Tuning a nanobody against a polymer-forming cytoskeletal protein

The target, a polymer-forming cytoskeletal protein from the FCB group of bacteria, has this sequence: MQTKEKPTYTIIGTTTVIDGPVHVNGDIIIGGTIKSNIDAKGTVRIPEGGLVDGNIRAKEVHLNGRVTKGIYADEKIVLGIKSEFSGELVTKKLVVEEGAQISGKMQVTEKKANKIIESVNESE

The starting binder, a 114-residue nanobody, has this one: DVQLQESGGGLVQAGGSLRLSCAASGSTFFIFYMGWWRQAPGKEREFVARINFLGGTTLADSVKGRFTISIDSAENTLALQMNRLKPEDTAVYYCFAKGDRDYWGQGTQVTVSS

Modelled complex:
Amino acid sequence: MQTKEKPTYTIIGTTTVIDGPVHVNGDIIIGGTIKSNIDAKGTVRIPEGGLVDGNIRAKEVHLNGRVTKGIYADEKIVLGIKSEFSGELVTKKLVVEEGAQISGKMQVTEKKANKIIESVNESE
Amino acid sequence: DVQLQESGGGLVQAGGSLRLSCAASGSTFFIFYMGWWRQAPGKEREFVARINFLGGTTLADSVKGRFTISIDSAENTLALQMNRLKPEDTAVYYCFAKGDRDYWGQGTQVTVSS
């Protein structure tokens, strides 16, 4: 219970279309359509009807909608019963629920993340 | 923006080895993977190798067993070790990074003489 440190979520409604990259320092729920890449520090949740036409980088990804390109999650990917996914996924843990529609290349490994790929932040 | 700078190209005899390096600078939120592409004169640019953030690699069939892609943590660079080089490996080699957009280096020439 974290009432005083309650996280702030970003929510993209079902009728929303974003035509460009989305960067979130936290969690995001994508009920609508994102026509580019998603980079989130926390969890990306894509309920049924949500669409990401791009790649996703996050700590965790929970999919019940559709992603058209790759999913790259630091810790965990959950492909739910309504998910449609064809592409590459890379993560430490993969959960596939009965009914998920999946094809493509999957890498599930405990290897540590590469620093050169993660090193860049805004200048001071 | 991310800027990519290749080094290590040159002239080598067939059967020899070269090691290419790529340094990244600048800022972005995330790079999904990095890799190498090459372009021989009069040909389209072609994929050579890539490495993702958890160390998974993919190499083109034409270079499997001869080339190795890696991250050099001490120098914080992307590397391509090229062994048993053939004249058909002659090309300009480009460092590539897939992030919020595509980032390309300026290229480094590799020439393999018979």

The target site spans strand residues such as Arg57, Tyr72, Glu88, Val90 and Gln107, neighbouring loops, and a helix near the C-terminus that includes Ile117 and Asn121. Every structure and binding effect described here is computed, and none is an experimental measurement. Numbering runs sequentially along each chain, without an antibody scheme.

All substitutions are in the binder, mostly in its complementarity-determining regions (CDRs). Each trial modifies the current lead and is compared with it. The starting design fills that role first, although it has no dependable modelled position on the target.

Trial 1. What happens with Phe29→Tyr in CDR1 and Lys98→Thr in CDR3?

Result: Predicted affinity is essentially unchanged. One substitution adds a hydroxyl to a ring and the other removes a positive charge, but the binder's placement remains too uncertain to assign contacts. Neither is kept.

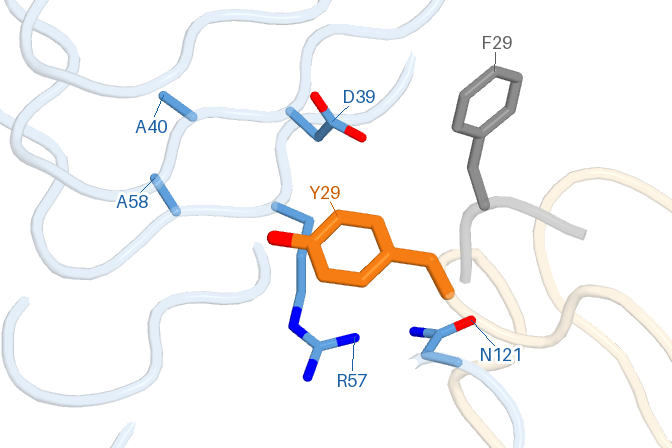
An overlay shows Phe29→Tyr near target Asp39, Arg57 and Asn121, with the old side chain gray, the new one orange and target residues blue. Only one of the repeated predictions is pictured each time, with dashes for its possible hydrogen bonds; the text follows the consensus of the predictions, so the two can differ.

Trial 2. How do Ser27→Tyr and Ile31→Phe, both in CDR1, affect the design?

Result: The variant scores below the current lead and is dropped. Aromatic rings can bury considerable surface if a partner surface fits them. Neither design docks reliably, so contacts cannot explain the decline.

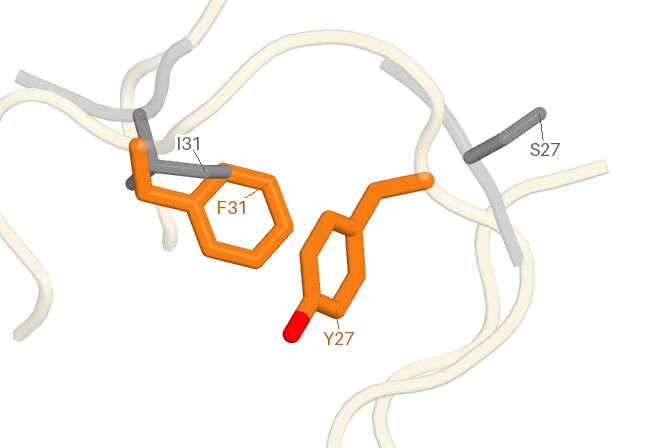
Ser27→Tyr and Ile31→Phe appear in an overlay, with no target residue near enough to draw.

Trial 3. What follows from Phe53→Asp in CDR2 with Asp100→Thr in CDR3?

Result: Predicted affinity is lower, and the starting design stays. A hydrophobic ring gives way to a small acid while CDR3 loses a charge. With no settled pose, either could be responsible.

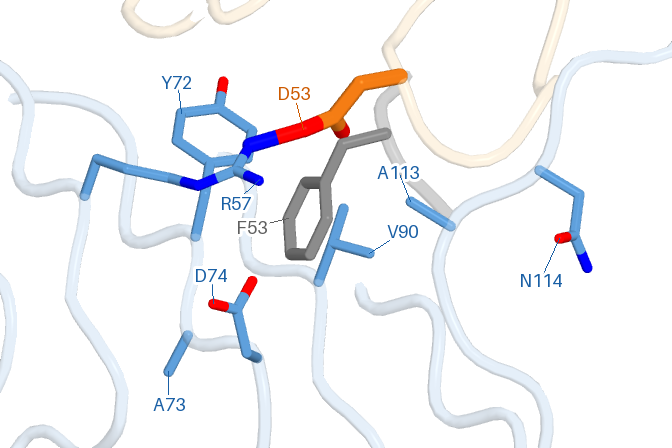
Phe53→Asp is shown with target Arg57, Tyr72, Asp74 and Val90.

Trial 4. How does Leu54→Tyr in CDR2 fare alongside Asp100→Ser in CDR3?

Result: The pair is predicted to weaken binding and is discarded. Again the docking is unresolved. Both trials that remove binder Asp100 lose ground, but each also alters CDR2, so the aspartate's role remains open.

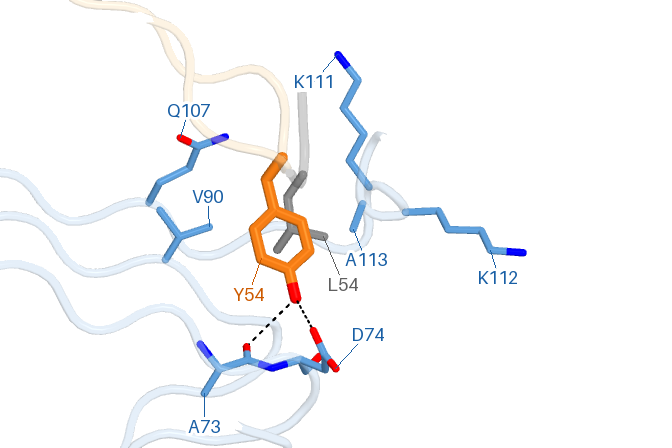
Leu54→Tyr is shown with target Asp74, Val90, Gln107 and Lys111.

Trial 5. What do Phe29→Thr in CDR1 and Gly56→Ser in CDR2 do?

Result: Predicted affinity decreases, so neither is retained. Both positions become small hydroxyl-bearing residues, and the loss of glycine may restrict the CDR2 backbone. There is no trustworthy interface against which to check that idea.

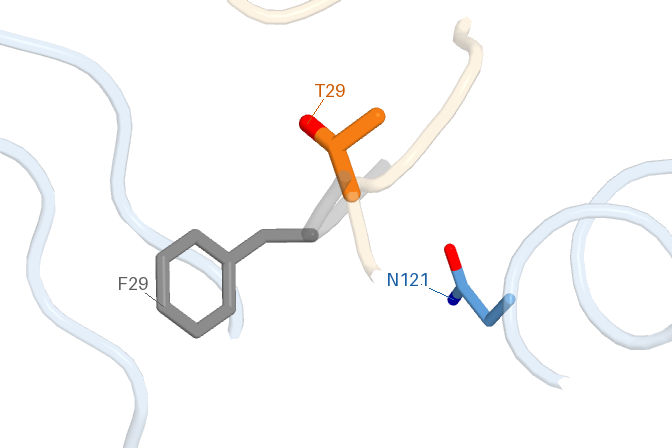
An overlay shows Phe29→Thr beside target Asn121.

Trial 6. What is the effect of Phe29→Gly and Phe32→Tyr in CDR1?

Result: This variant scores above the starting design and becomes the current lead. A credible pose now appears. Binder Tyr32 lies against target Asn55, Arg57 and Tyr72, while binder Gly29 grazes target Asn121.

Tyrosine plausibly suits this partly polar patch, offering a flat ring with a polar tip. Glycine may let the loop approach the helix more closely. Because they arrive together, neither can take sole credit.

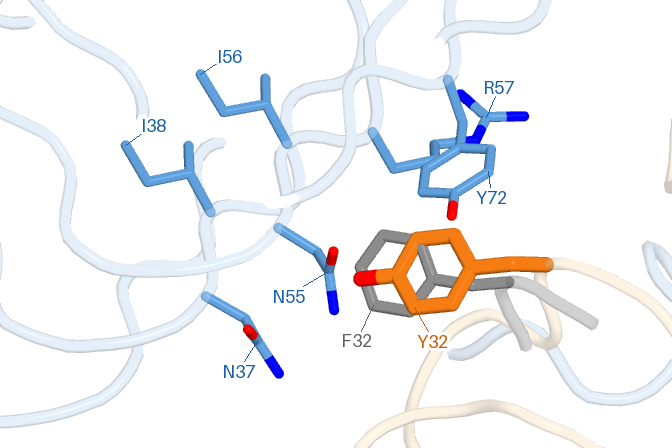
Phe32→Tyr is shown with target Asn37, Asn55, Arg57 and Tyr72.

Trial 7. How does the design respond to Tyr33→Asp in CDR1 and Gly55→Ile in CDR2?

Result: Predicted affinity is far lower, and both are rejected. In the current lead, binder Tyr33 brushes target Glu88 and Ile117, and binder Gly55 skims target Lys111 and Lys112. The variant loses that defined pose. Aspartate might repel Glu88, or the branched isoleucine might not fit the loop.

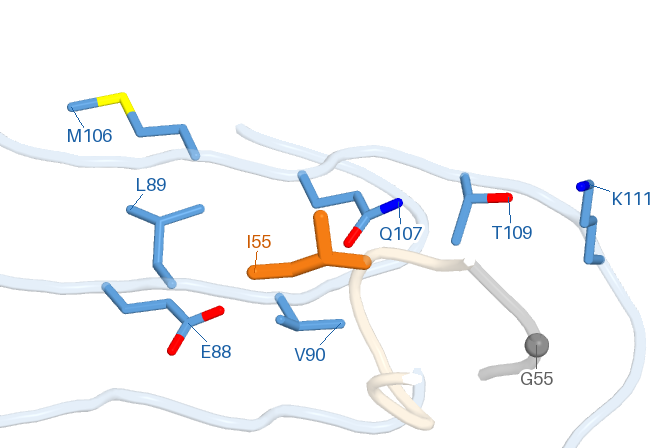
An overlay shows Gly55→Ile with target Val90, Gln107, Thr109 and Lys111.

Trial 8. What comes of Tyr32→Asn in CDR1 with Gly56→Thr in CDR2?

Result: The variant scores far below the current lead, which stays, and has no reliable placement. Asparagine is polar but probably too small to cover target Asn55, Arg57 and Tyr72 as the ring does. Threonine also adds bulk where binder Gly56 just reaches target Gln107, so the cause is ambiguous.

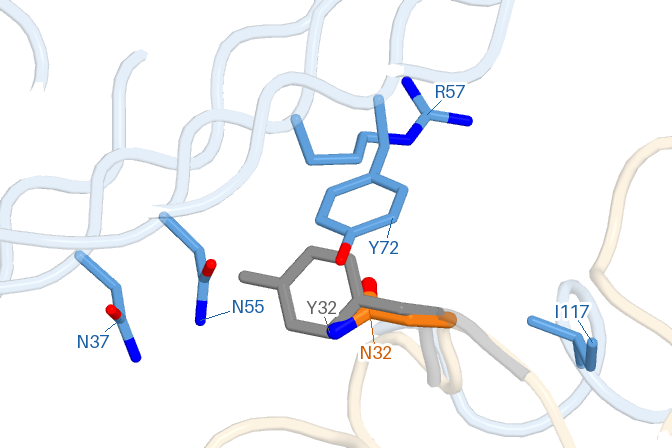
An overlay shows Tyr32→Asn with target Asn55, Arg57 and Tyr72.

Trial 9. What does Ile51→Thr in CDR2 do on its own?

Result: The design scores about level with the current lead, and Ile51 is retained. The isoleucine makes only glancing contact with target Asn114 and Ile117, whereas threonine hydrogen-bonds to Asn114. The backbone of binder Gly26 also gains a hydrogen bond to target Ser123, but binder Leu54 loses its packing against target Thr109. These shifts may cancel, a reminder that new hydrogen bonds need not improve a design.

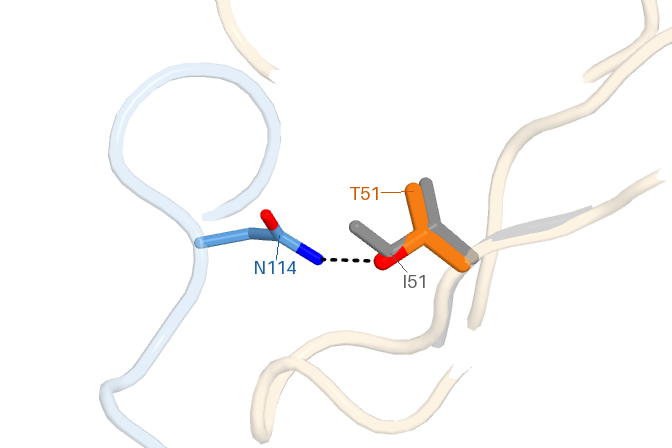
Ile51→Thr is shown beside target Asn114.

Trial 10. How do Thr28→His in CDR1 and Gly55→Tyr in CDR2 perform?

Result: Predicted affinity decreases sharply, and the pair is set aside. Binder Thr28 lightly meets target Val120 in the current lead, and binder Gly55 sits by target Lys111 and Lys112. With rings at both positions, the pose becomes indeterminate. As in trial 7, enlarging Gly55 may be costly, though neither trial tests it alone.

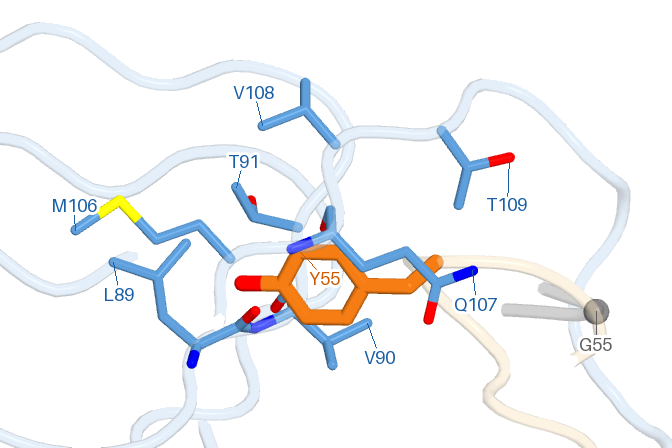
An overlay shows Gly55→Tyr with target Val90, Thr91, Gln107 and Thr109.

Trial 11. What happens with only Gly56→Tyr in CDR2?

Result: This substitution is predicted to weaken binding greatly and is not kept. The glycine has only marginal contact with target Gln107, yet replacing it is enough to unsettle the whole pose. The position probably needs glycine's small size or backbone freedom, which would also fit the losses in the pairs containing serine and threonine here.

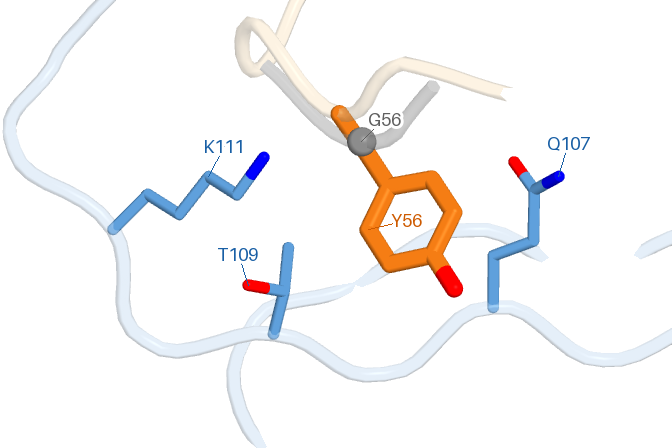
Gly56→Tyr is shown with target Gln107, Thr109 and Lys111.

Trial 12. What is the outcome of Tyr32→Ala in CDR1 with Leu54→His in CDR2?

Result: Predicted affinity is much lower, leaving the current lead in place. Alanine removes the ring lying on target Asn55, Arg57 and Tyr72. Histidine puts a polar ring where leucine nestles among target Val90, Thr91, Lys92 and Thr109. Either change could explain why the binder no longer docks convincingly.

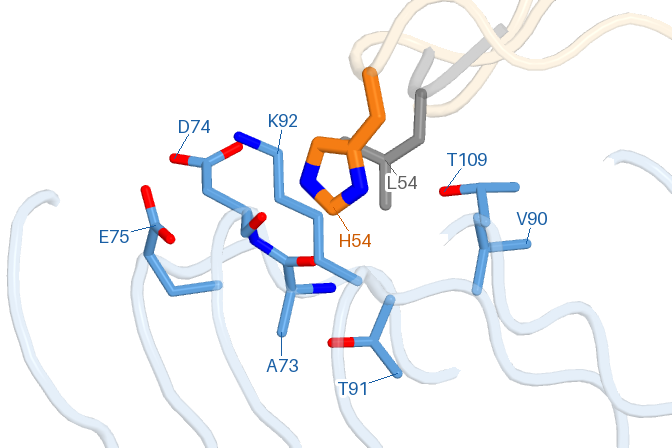
Leu54→His is shown with target Val90, Thr91, Lys92 and Thr109.

Trial 13. How does Leu54→His in CDR2 fare when paired with Tyr33→His in CDR1?

Result: The variant scores well below the current lead, lacks a dependable pose and is dropped. Binder Tyr32 is intact this time, which adds to the suspicion that leucine suits the patch around target Val90 better than histidine does. Still, replacing binder Tyr33, at the edge of target Glu88 and Ile117, may contribute.

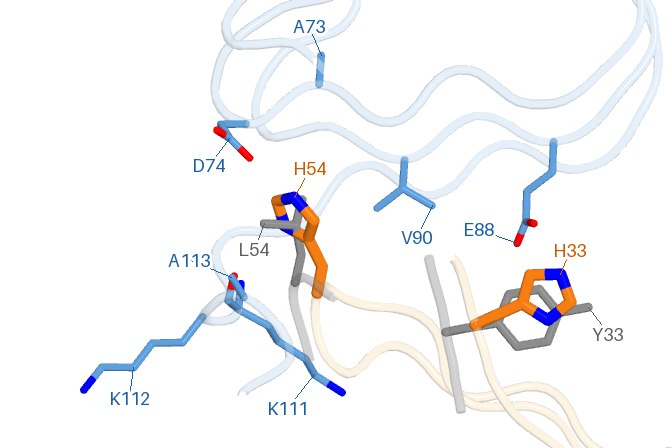
Leu54→His and Tyr33→His are shown with target Asp74, Glu88, Val90 and Lys111.

Trial 14. What does Phe30→Val in CDR1 change?

Result: Predicted affinity increases, and this becomes the current lead. The phenylalanine rests on target Arg57 and Asn121, while the valine rests on Asp39 and Arg57. Elsewhere, binder Val2 now packs against target Val120, binder Phe53 reaches target Arg57, and the backbone of binder Gly26 hydrogen-bonds to target Ser123. The smaller side chain seems to let neighbouring parts of the binder settle closer.

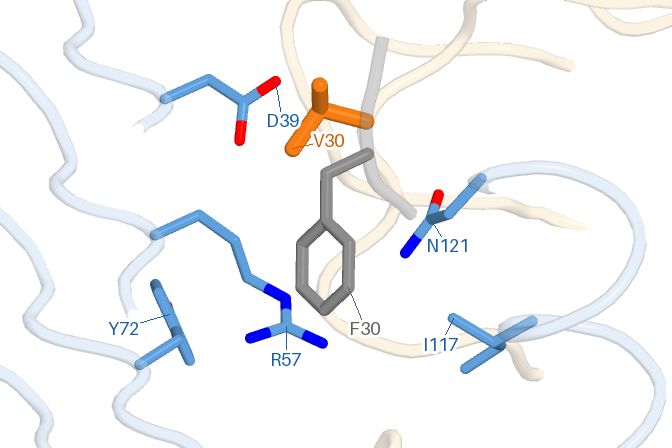
Phe30→Val is shown with target Asp39, Arg57 and Asn121.

Trial 15. What follows from Ile31→Tyr and Tyr33→Arg in CDR1?

Result: Together they are predicted to weaken binding severely, and neither is adopted. In the current lead, binder Ile31 packs against target Ile117 and hydrogen-bonds through its backbone to Asn121. Binder Tyr33 skirts target Tyr72, Glu88 and Ile117.

Arginine could in principle pair with Glu88, but no stable placement emerges. A ring at position 31 may crowd the helix, consistent with the decline in trial 2, although both trials include a second substitution.

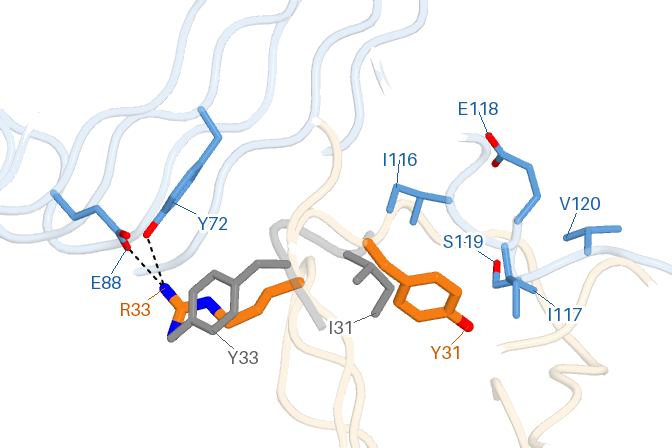
Ile31→Tyr and Tyr33→Arg are shown with target Tyr72, Glu88, Ile117 and Val120.

Trial 16. How do Thr28→Asn in CDR1 and Thr58→Glu in CDR2 affect the design?

Result: Predicted affinity is higher, and both pass into the current lead. Binder Thr28 leans on target Glu124, whereas Asn28 makes backbone-to-backbone hydrogen bonds with target Val120 and Glu122. The backbones of binder Gly29 and Val30 gain bonds to target Val120 and Asn121, respectively, while the bond from binder Gly26 to target Ser123 is lost. Asparagine may favor a loop shape that matches the end of the helix.

At binder position 58, faint contact with target Lys105 and Gln107 gives way to a salt bridge with Lys105, though the new acid also lies near the like-charged target Glu88. The trial cannot separate the two contributions.

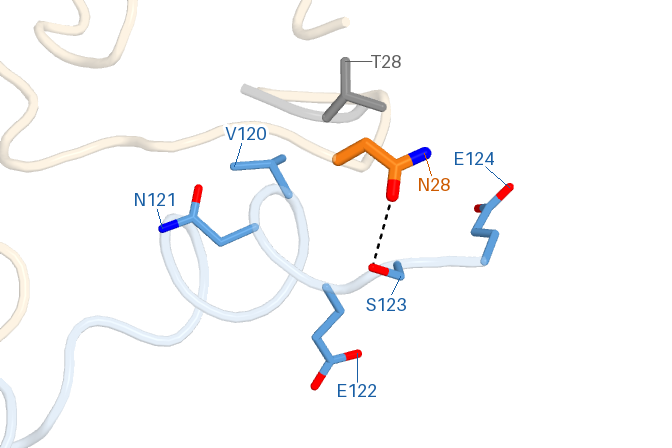
Thr28→Asn is shown with target Val120, Asn121, Glu122 and Glu124.

Trial 17. What do Asn52→Tyr and Leu54→Pro in CDR2 do?

Result: The variant scores far below the current lead and is discarded. Binder Asn52 packs against target Val90, hydrogen-bonds to Gln107 and makes a backbone hydrogen bond with Asn114. Tyrosine may be too large for this arrangement. Proline constrains the backbone and offers less reach than leucine toward target Val90, Thr91, Lys92 and Thr109. With both present, the pose is no longer well defined.

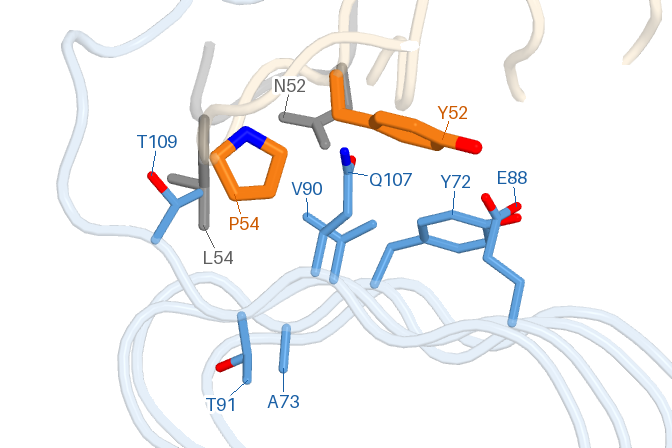
An overlay shows Leu54→Pro and Asn52→Tyr with target Val90, Thr91, Gln107 and Thr109.

The best design overall comes from trial 16 and carries Thr28→Asn, Phe29→Gly, Phe30→Val, Phe32→Tyr and Thr58→Glu. It scores far above the starting design, although its interface is predicted with only moderate confidence.

Its sequence is: DVQLQESGGGLVQAGGSLRLSCAASGSNGVIYYMGWWRQAPGKEREFVARINFLGGTELADSVKGRFTISIDSAENTLALQMNRLKPEDTAVYYCFAKGDRDYWGQGTQVTVSS

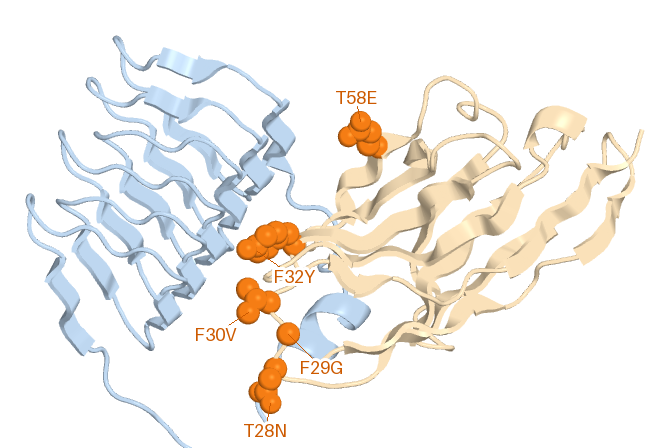
The final complex shows the target in pale blue, the binder in pale orange and the side chains that differ from the start as orange spheres.

Against this target, the predictions favor an interface carried by CDR1 and CDR2. In CDR1, they favor compact Asn28, Gly29 and Val30, whose backbones bond to target residues 120 to 122. Hydrophobic Ile31 and Met34 meet target Ile117, and the ring of Tyr32 covers target Asn55, Arg57 and Tyr72.

In CDR2, the favored design has a small polar Asn52 bonding to target Gln107, with aromatic Phe53 and aliphatic Leu54 around target Val90. Binder Arg50 and Glu58 supply opposite charges for target Glu88 and Lys105, respectively, though each also sits near a like charge.

The clearest thing to avoid is bulk at binder Gly56, and valine is preferred to phenylalanine at position 30. Paired trials suggest, less firmly, keeping Gly55, Tyr33 and Leu54, and avoiding rings at positions 31 and 52 or small side chains at position 32.